# A helical minibinder against ribosomal silencing factor RsfS

The starting design is an 82-residue minibinder that lays two helices against ribosomal silencing factor RsfS from Actinomycetota.

Target sequence: MTSRASLDNLPQLLLAAAQGAADLQATDLLALDVGDVLGITDWFLVASSSNTRQVRRVAEEVEVAVKGAGGDGPLRIEGMEDARWILLDFGMFVVHIFHDETRSFYDIERLWSDVPKISFDADGNPIS

Starting binder: SREEEERIIRRAVEFIERLERRLVRELKEILREIGEAHESGELTAEEAARDAEEIADFLGRLLDWGVEAAIRKAEEELRRLQ

Folding the sequences together gives this model.
């Protein structure tokens, strides 16, 4: 399945979150269109950083970016203390920020290998 | 209405069941792969046990998020019916 229809449906607040993560040099940004299989949220946005301090900073910048775009703060935050995997639940989408080693080990994309995916370039723009 | 309330609760239960089935399926596949890595000598028994615990913890956290998210959404929808 092509990702063109999914690209058109990316929420503006998710795009702001991706931009915030890219501004702090998060890597491997990926949006997973989980709405059809899950139904309770529409997207997972996944990002990585090379150390736990930076993972935490990316999470903080995602919060700032979403609020700056007019969104509410997250309904739930998990993992901020050890920062190997931080989960920010914004309702319509969930942001997952991993330390690189944790991202490689868990391979969250594998869990959702059957959903459309959208990658982002280094500047935080979705790749058409 | 009572039909709308039942539909909201059913949707939450169905979401949790779908998430659980997906996570259990993936856990079984990953545990099988860890076992194969142990049999081939790629992992020691201690390494295999550690990897299995970490994967179970990861999937458990995701399930916990999903249950809480489903309950929260159902509560919000039920509140709007009052």
């Amino acid at each position: 399945m092509t990702s063109r229809a999914s690209l058109d449906n990316l929420p503006q607040l998710l795009l702001a979150a991706a931009q915030g993560a890219a501004d702090l040099q998060a890597t491997d940004l990926l949006a997973l269109d989980v709405g059809d299989v899950l139904g309770i949220t529409d997207w997972f946005l996944v990002a990585s950083s090379s150390n736990t301090r930076q993972v935490r900073r990316v999470a903080e910048e995602v919060e700032v970016a979403v609020k700056g775009a007019g969104g509410d703060g997250p309904l739930r935050i998990e993992g901020m203390e050890d920062a190997r995997w931080i989960l920010l639940d914004f309702g319509m989408f969930v942001v997952h920020i991993f330390h690189d080693e944790t991202r490689s080990f868990y391979d969250i994309e594998r869990l959702w290998s059957d959903v459309p995916k959208i990658s982002f370039d280094a500047d935080g723009n979705p790749i058409s | 209405s009572r039909e709308e309330e039942e539909r909201i609760i059913r949707r939450a239960v169905e979401f949790i069941e779908r998430l659980e089935r997906r996570l259990v399926r993936e856990l079984k596949e990953i545990l099988r792969e860890i076992g194969e890595a142990h049999e081939s000598g790629e992992l020691t028994a201690e390494e295999a046990a550690r990897d299995a615990e970490e994967i179970a913890d990861f999937l458990g956290r995701l399930l916990d998020w999903g249950v809480e998210a489903a309950i929260r959404k159902a509560e919000e929808e039920l509140r709007r019916l009052q």

All structures and effects on binding here are computed, not measured, and reflect how a structure prediction model judges the interface.

On binder helix 1, F15 rests against target L38 and I40, L19 and R22 meet target W112, and E26, E29 and E33 form salt bridges with target R110. On helix 2, D51, E54 and I55 gather around target F105, while F58 lies among target W85, F98 and Y106. Farther along, W65 sits against the target's strands, and K73 reaches the target loop containing G39 and I40. Throughout, residues belong to the binder unless marked as the target's, and the parent is the best design so far.

## The aromatic patch and the segment around target R110

E54→D leaves predicted binding about unchanged. Aspartate keeps the negative charge at this helix 2 position on a side chain one carbon shorter, and it still lies against target F105. Nearby, I55 picks up contact with target Y106. The shorter acid appears to do much the same job, and the starting design remains the parent.

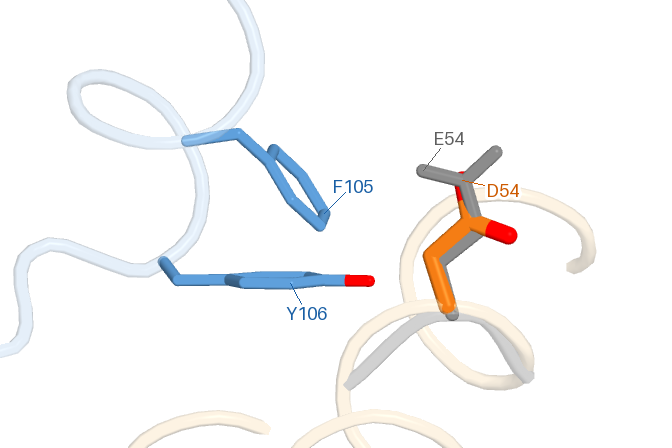
E54→D beside target F105 and Y106, with the old side chain in gray, the new one in orange and target residues in blue. In every panel, a dashed line is a polar contact in that particular model; a bond that most other predictions lack is treated as absent in the text.

With E26→Q, the modelled interaction gets stronger. The glutamate, on helix 1, pairs with target R110 and touches target L111. Glutamine keeps the latter contact but trades the salt bridge for hydrogen bonds to the backbone of target Y106 and D107. Its amide can donate hydrogen bonds, which a charged carboxylate cannot, and this probably suits the backbone here.

The surroundings shift too: I34 meets target F105, and E54 gains a salt bridge with target R84 and contact with target Y106, while F58 and L59 lose touch with target L111. This design becomes the parent.

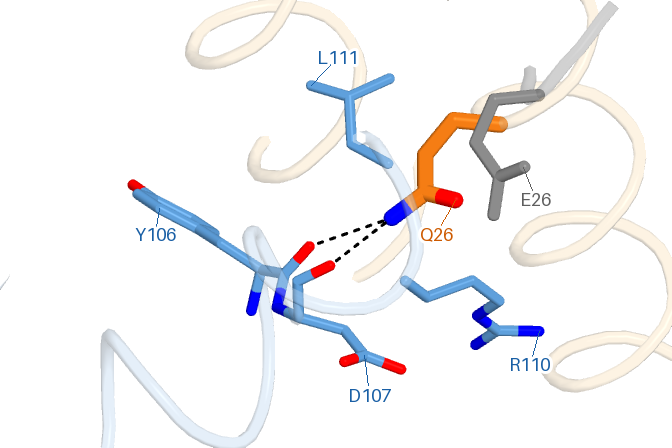
E26→Q with target Y106, D107, R110 and L111.

F58→L ranks lower than the new parent. In the middle of helix 2, phenylalanine nestles among target W85, F98 and Y106. Leucine still reaches target W85 and Y106 and adds target T102 and F105, but loses target F98. Elsewhere, the salt bridge from D64 to target R76 disappears. A flat ring may fit this aromatic cluster better than a branched aliphatic group does, so F58 stays.

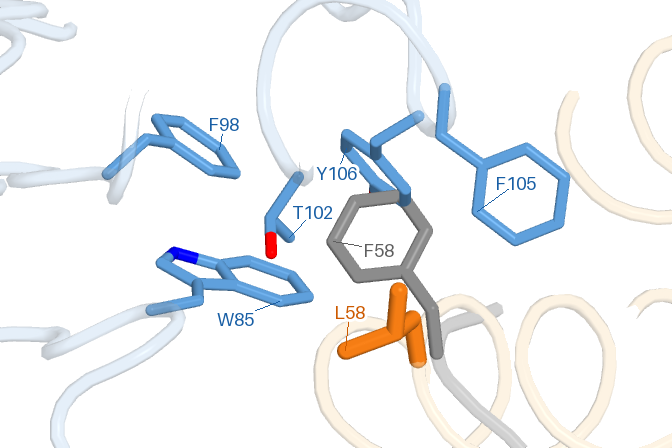
F58→L among target W85, F98, T102, F105 and Y106.

Predicted binding is reduced by Q26→D. Aspartate holds on to target L111 but makes neither of the backbone hydrogen bonds to target Y106 and D107. The contacts of I34 with target F105 and of E54 with target R84 and Y106 also go. The likely trouble is that aspartate is both shorter than glutamine and unable to act as a donor. The mutation is dropped.

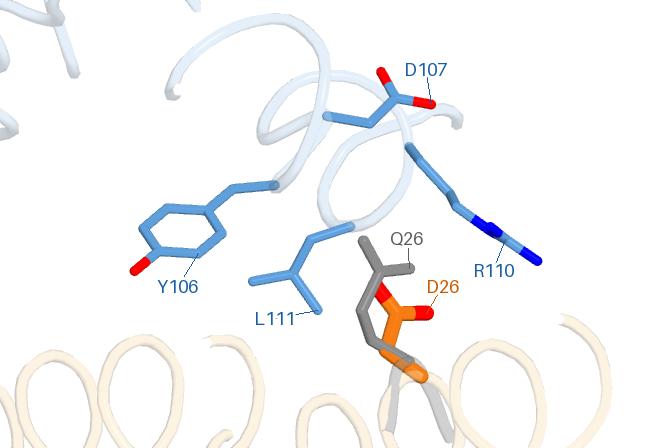
Q26→D next to target Y106, D107, R110 and L111.

The F58→I design is predicted to bind more weakly and is set aside. Isoleucine touches target W85 and Y106 but, like leucine, gives up target F98. Along the same helix, L62 loses target W85 and W65 loses target R76. That both aliphatic replacements fall short suggests that this site responds to the size and shape of the ring as well as its hydrophobicity.

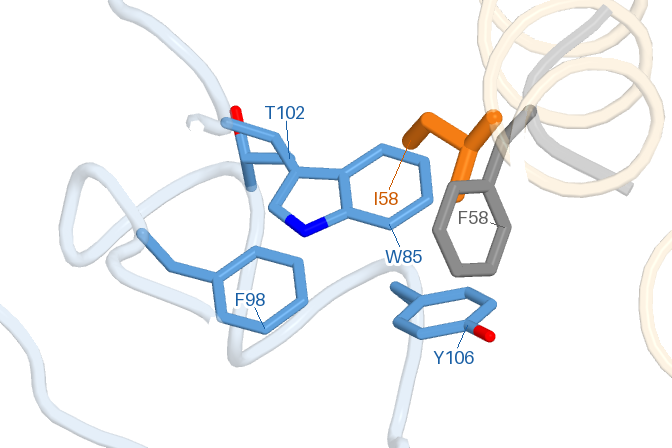
F58→I with target W85, F98, T102 and Y106.

Q26→I makes the design less likely to bind, by the model. Isoleucine preserves the contact with target L111, but its side chain has no polar group to offer the backbone of target Y106 and D107. Again I34 parts from target F105, and E54 from target R84. Since isoleucine is neutral too, charge removal alone seems not to explain glutamine's advantage, which points to its hydrogen bonds. Q26 is retained.

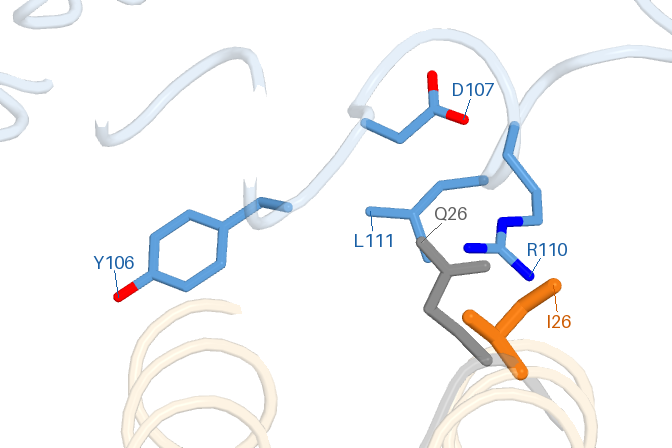
Q26→I alongside target Y106, D107, R110 and L111.

## The loop at target G39 and I40

The modelled interaction weakens with K73→E. Lysine, late in helix 2, donates a hydrogen bond to the backbone of target G39 and leans on target I40. Glutamate keeps the packing but loses the bond, and W65 also loses contact with target I40. A backbone carbonyl is a natural partner for an ammonium group and a poor one for a carboxylate, although the charge reversal could matter in its own right. The parent keeps K73.

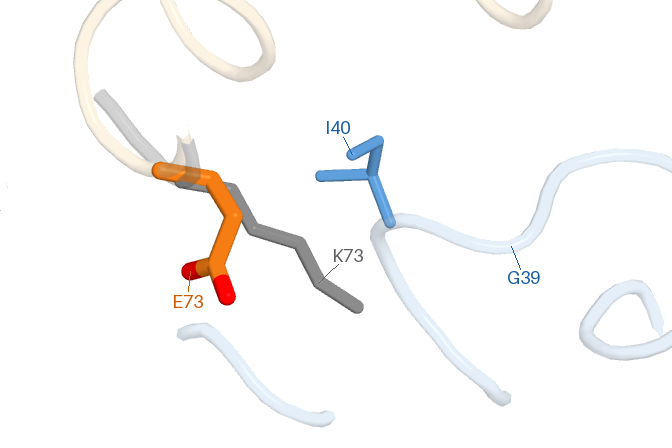
K73→E at target G39 and I40.

F15→N is predicted to bind more tightly. On helix 1, phenylalanine offers only nonpolar contact with target L38 and I40. The smaller asparagine fits against target G39 and I40 and hydrogen bonds to the backbone of that glycine. Other contacts form as well: W65 with target L38, A70 with target I40, and R22 with target L111.

Glycine leaves its backbone accessible, so a compact amide may suit this loop better than a bulky ring, and may let the neighbours settle closer. The parent now carries F15→N + E26→Q.

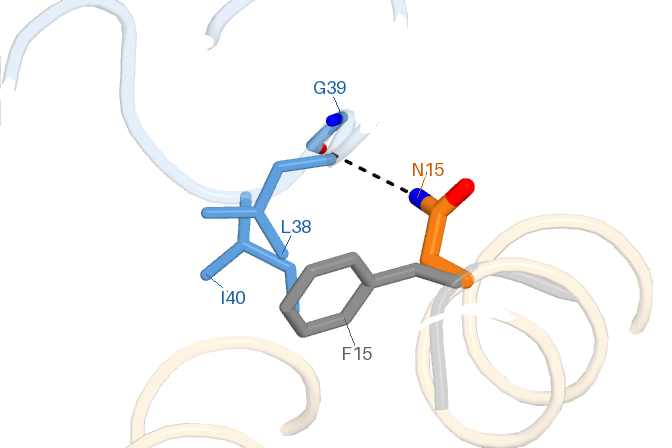
F15→N beside target L38, G39 and I40.

## The strands around target D89 and W85

A69→S ranks about level with this parent. Alanine on helix 2 only grazes target I40 and D89, whereas the serine hydroxyl forms a hydrogen bond to target D89. The new bond may simply repay the cost of taking those polar groups away from water. The mutation is not carried forward.

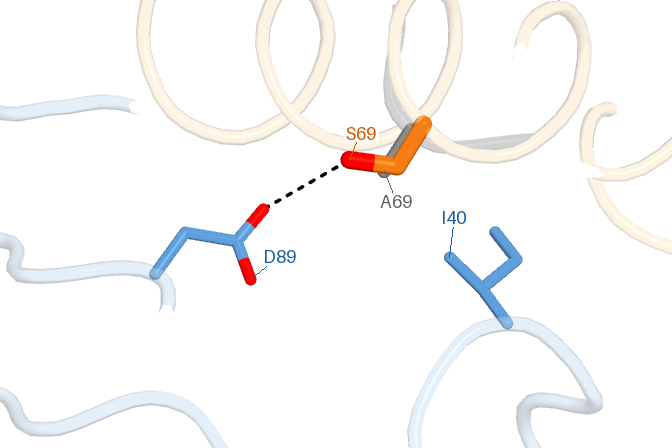
A69→S with target I40 and D89.

Predicted binding holds steady with R72→K. Arginine lies against target L75 and forms a salt bridge with target D89, while the shorter lysine finds no lasting partner on the target. These helix 2 contacts appear dispensable, at least while the positive charge is preserved. With no gain, R72 stays.

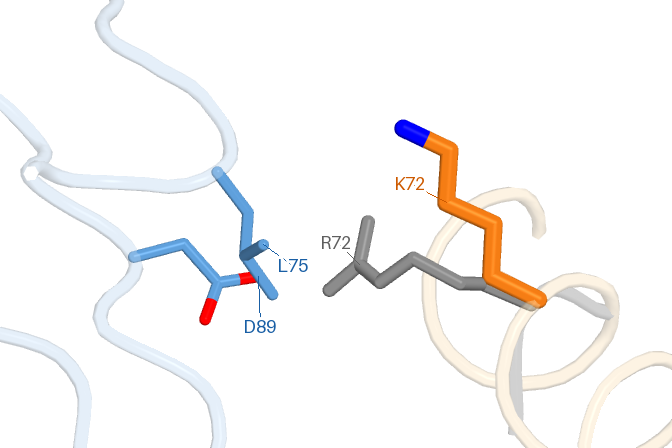
R72→K near target L75 and D89.

L62→A makes little difference to the modelled interaction and is not adopted. Trimming this helix 2 leucine removes most of its contact with target W85. Meanwhile F58 gains target I108 and L111, and R61 bonds to the backbone of target W85, though E54 lets go of target Y106. Either the leucine contributes little or the rearrangement makes up for it.

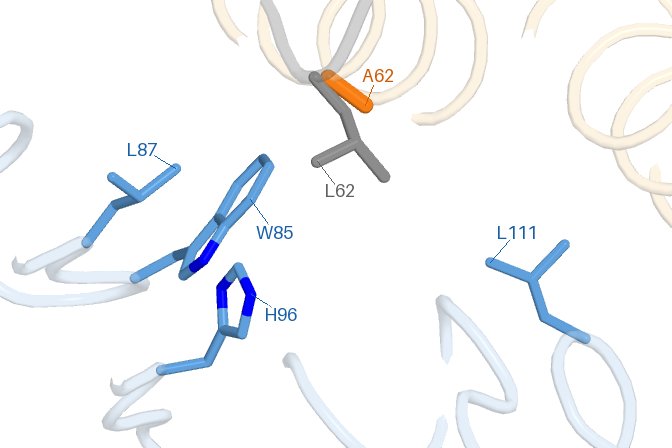
L62→A with target W85, L87, H96 and L111.

## The charged contacts at target R84 and R110

The E54→S design is about as likely to bind as the parent, by the model. In this parent, glutamate pairs with target R84, rests on target F105 and Y106, and hydrogen bonds to that tyrosine. Serine retains only the hydrogen bond. The salt bridge and the extra packing therefore seem to add little, and the parent stands.

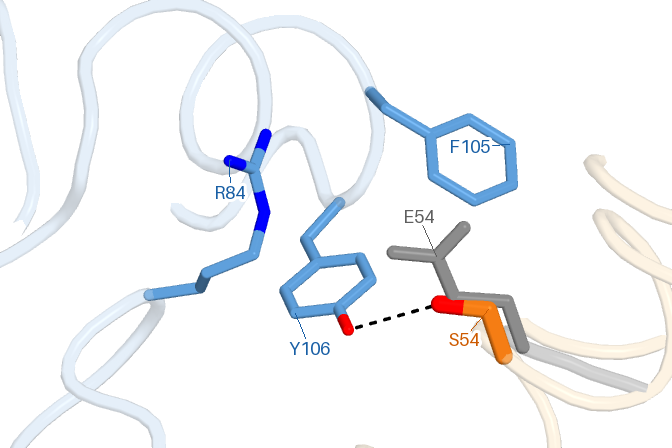
E54→S beside target R84, F105 and Y106.

After E33→Q, predicted binding is essentially the same. Neutralizing this helix 1 glutamate removes its salt bridge with target R110, and glutamine makes no consistent contact in its place. E29 still pairs with that arginine, which may cushion the loss. Unlike the same swap at position 26, this one finds no backbone partner, and it is not kept.

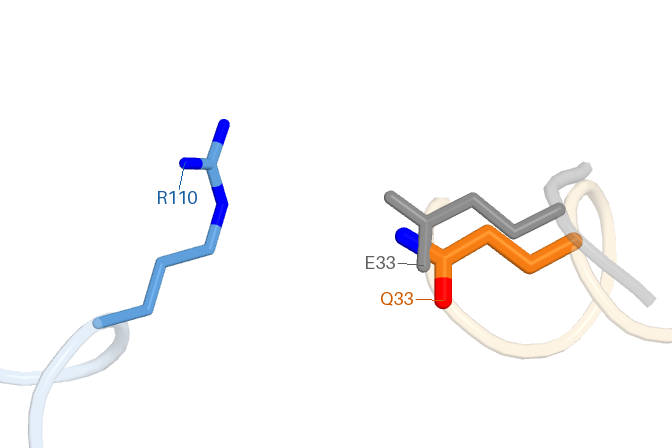
E33→Q and target R110.

## Along the face of helix 2

W65→D is predicted to bind far more weakly. Tryptophan spreads across target L38, I40, T41, F44, R76, L87, D89 and V94, and its ring NH can supply the hydrogen bond seen with target D89. Aspartate touches only target R76 and L87. It gains a salt bridge with the arginine but also sits close to the like charge of target E78.

The disturbance travels, as Q26 loses its bond to target D107 and E54 its bond to target Y106. Leaving a broad, largely hydrophobic surface uncovered is the most plausible cause of the large drop. W65 remains in the parent.

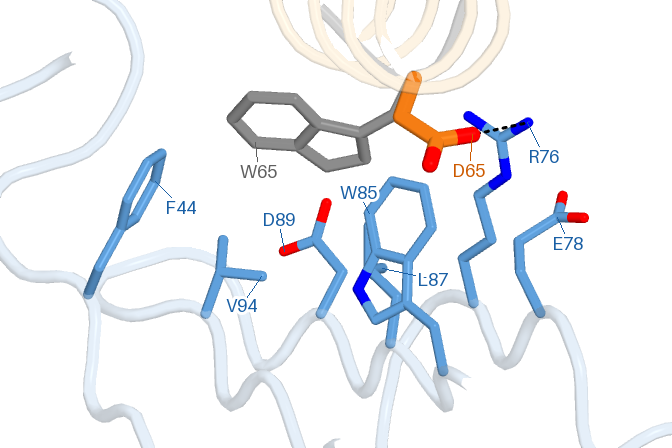
W65→D among target F44, R76, E78, W85, L87, D89 and V94.

D51→N neither raises nor lowers the ranking appreciably. Near the start of helix 2, aspartate and asparagine both sit against target F105, and no other contacts change. The two are nearly the same shape, so the charge appears unimportant to this contact. The parent is unchanged.

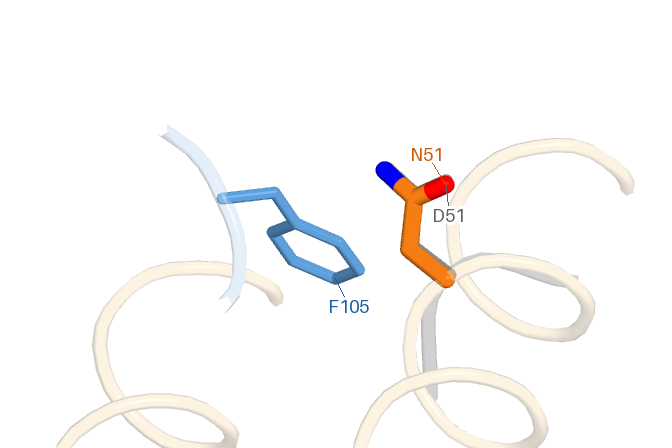
D51→N next to target F105.

With R61→L, the modelled interaction is about as strong as before. Arginine lies along target W85, and leucine does likewise while also touching target E78. Next door, L62 loses its own contact with target W85. The hydrocarbon part of arginine may be what serves here, and leucine can stand in for it without any clear benefit. R61 is kept.

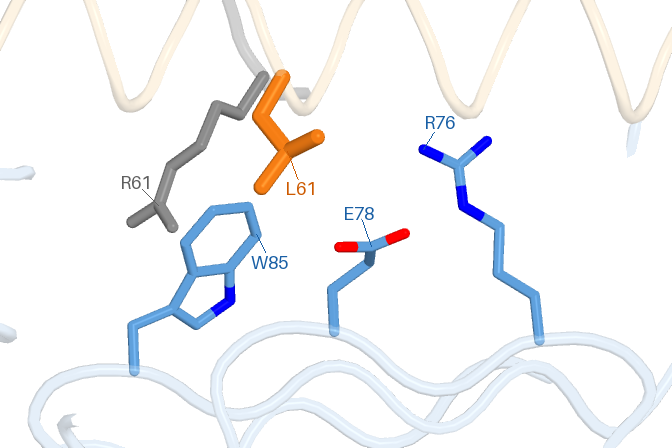
R61→L with target R76, E78 and W85.

## Helix 1 beside target F105

I30→Y leaves predicted binding roughly where it was. Isoleucine contacts target F105, whereas tyrosine hydrogen bonds to the backbone of target Y106. At the same time Q26 loses its bonds to target Y106 and D107 and lies against target R110. One backbone interaction may be substituting for another, and the mutation is not taken up.

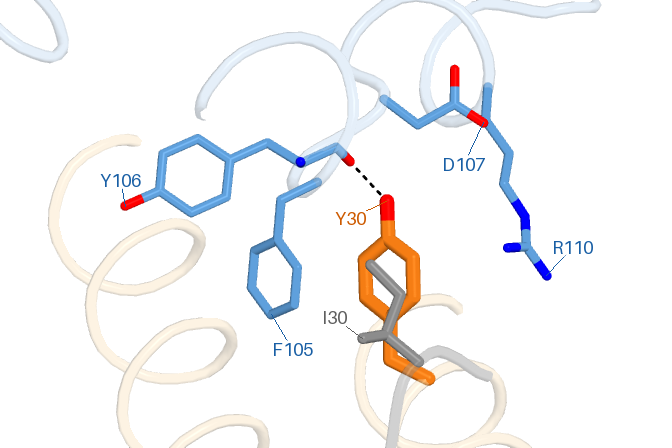
I30→Y beside target F105, Y106, D107 and R110.

I30→N also ranks alongside the parent and does not replace it. Asparagine gives up target F105 and only brushes target R110, and Q26 again loses its backbone bonds. Elsewhere R18 and R61 gain bonds to the backbone of target L38 and W85, respectively, and F58 reaches target I108. These gains might compensate, but the contacts do not clearly explain why losing the Q26 bonds is tolerated here.

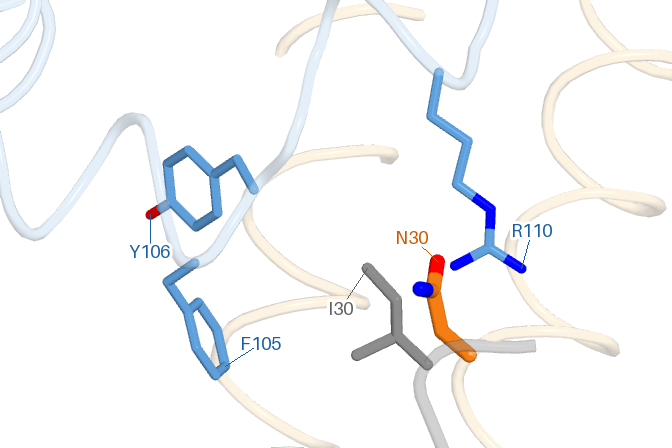
I30→N near target F105, Y106 and R110.

## The complex as a whole

The best design overall is F15→N + E26→Q. It ranks far higher than the starting design, and its interface is predicted with confidence.

Final binder: SREEEERIIRRAVENIERLERRLVRQLKEILREIGEAHESGELTAEEAARDAEEIADFLGRLLDWGVEAAIRKAEEELRRLQ

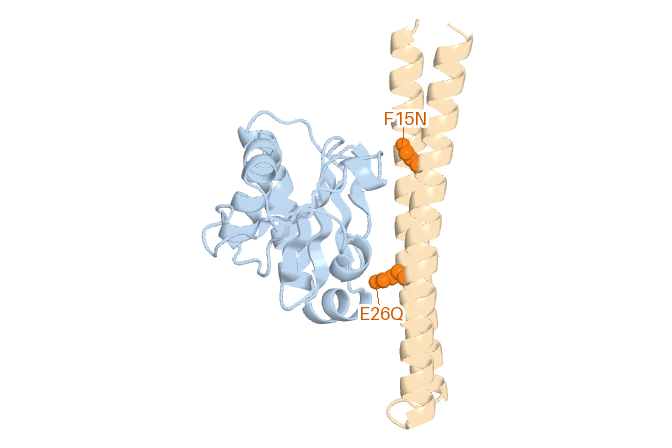
The whole final complex, with the target in pale blue, the binder in pale orange and the side chains of N15 and Q26 as orange spheres.

## What RsfS wants from a binder

The predictions favor two aromatic anchors on helix 2. Tryptophan at 65 covers the surface around target F44, L87 and V94 while bonding to target D89, and phenylalanine at 58 fits beside target W85 and Y106. Around these anchors, they favor side chains that can donate hydrogen bonds to the target's backbone: asparagine at 15 and lysine at 73 for target G39, and glutamine at 26 for target Y106 and D107.

Positions 30, 33, 51, 54, 61, 62, 69 and 72 each tolerate the single mutations tried, even where a salt bridge is lost, though none improves predicted binding. The changes to avoid, by the model, are aspartate at 65 above all, then leucine or isoleucine at 58, an acid or isoleucine at 26, and glutamate at 73. At 15, beside the target's loop, a small amide is favored over a large hydrophobic ring.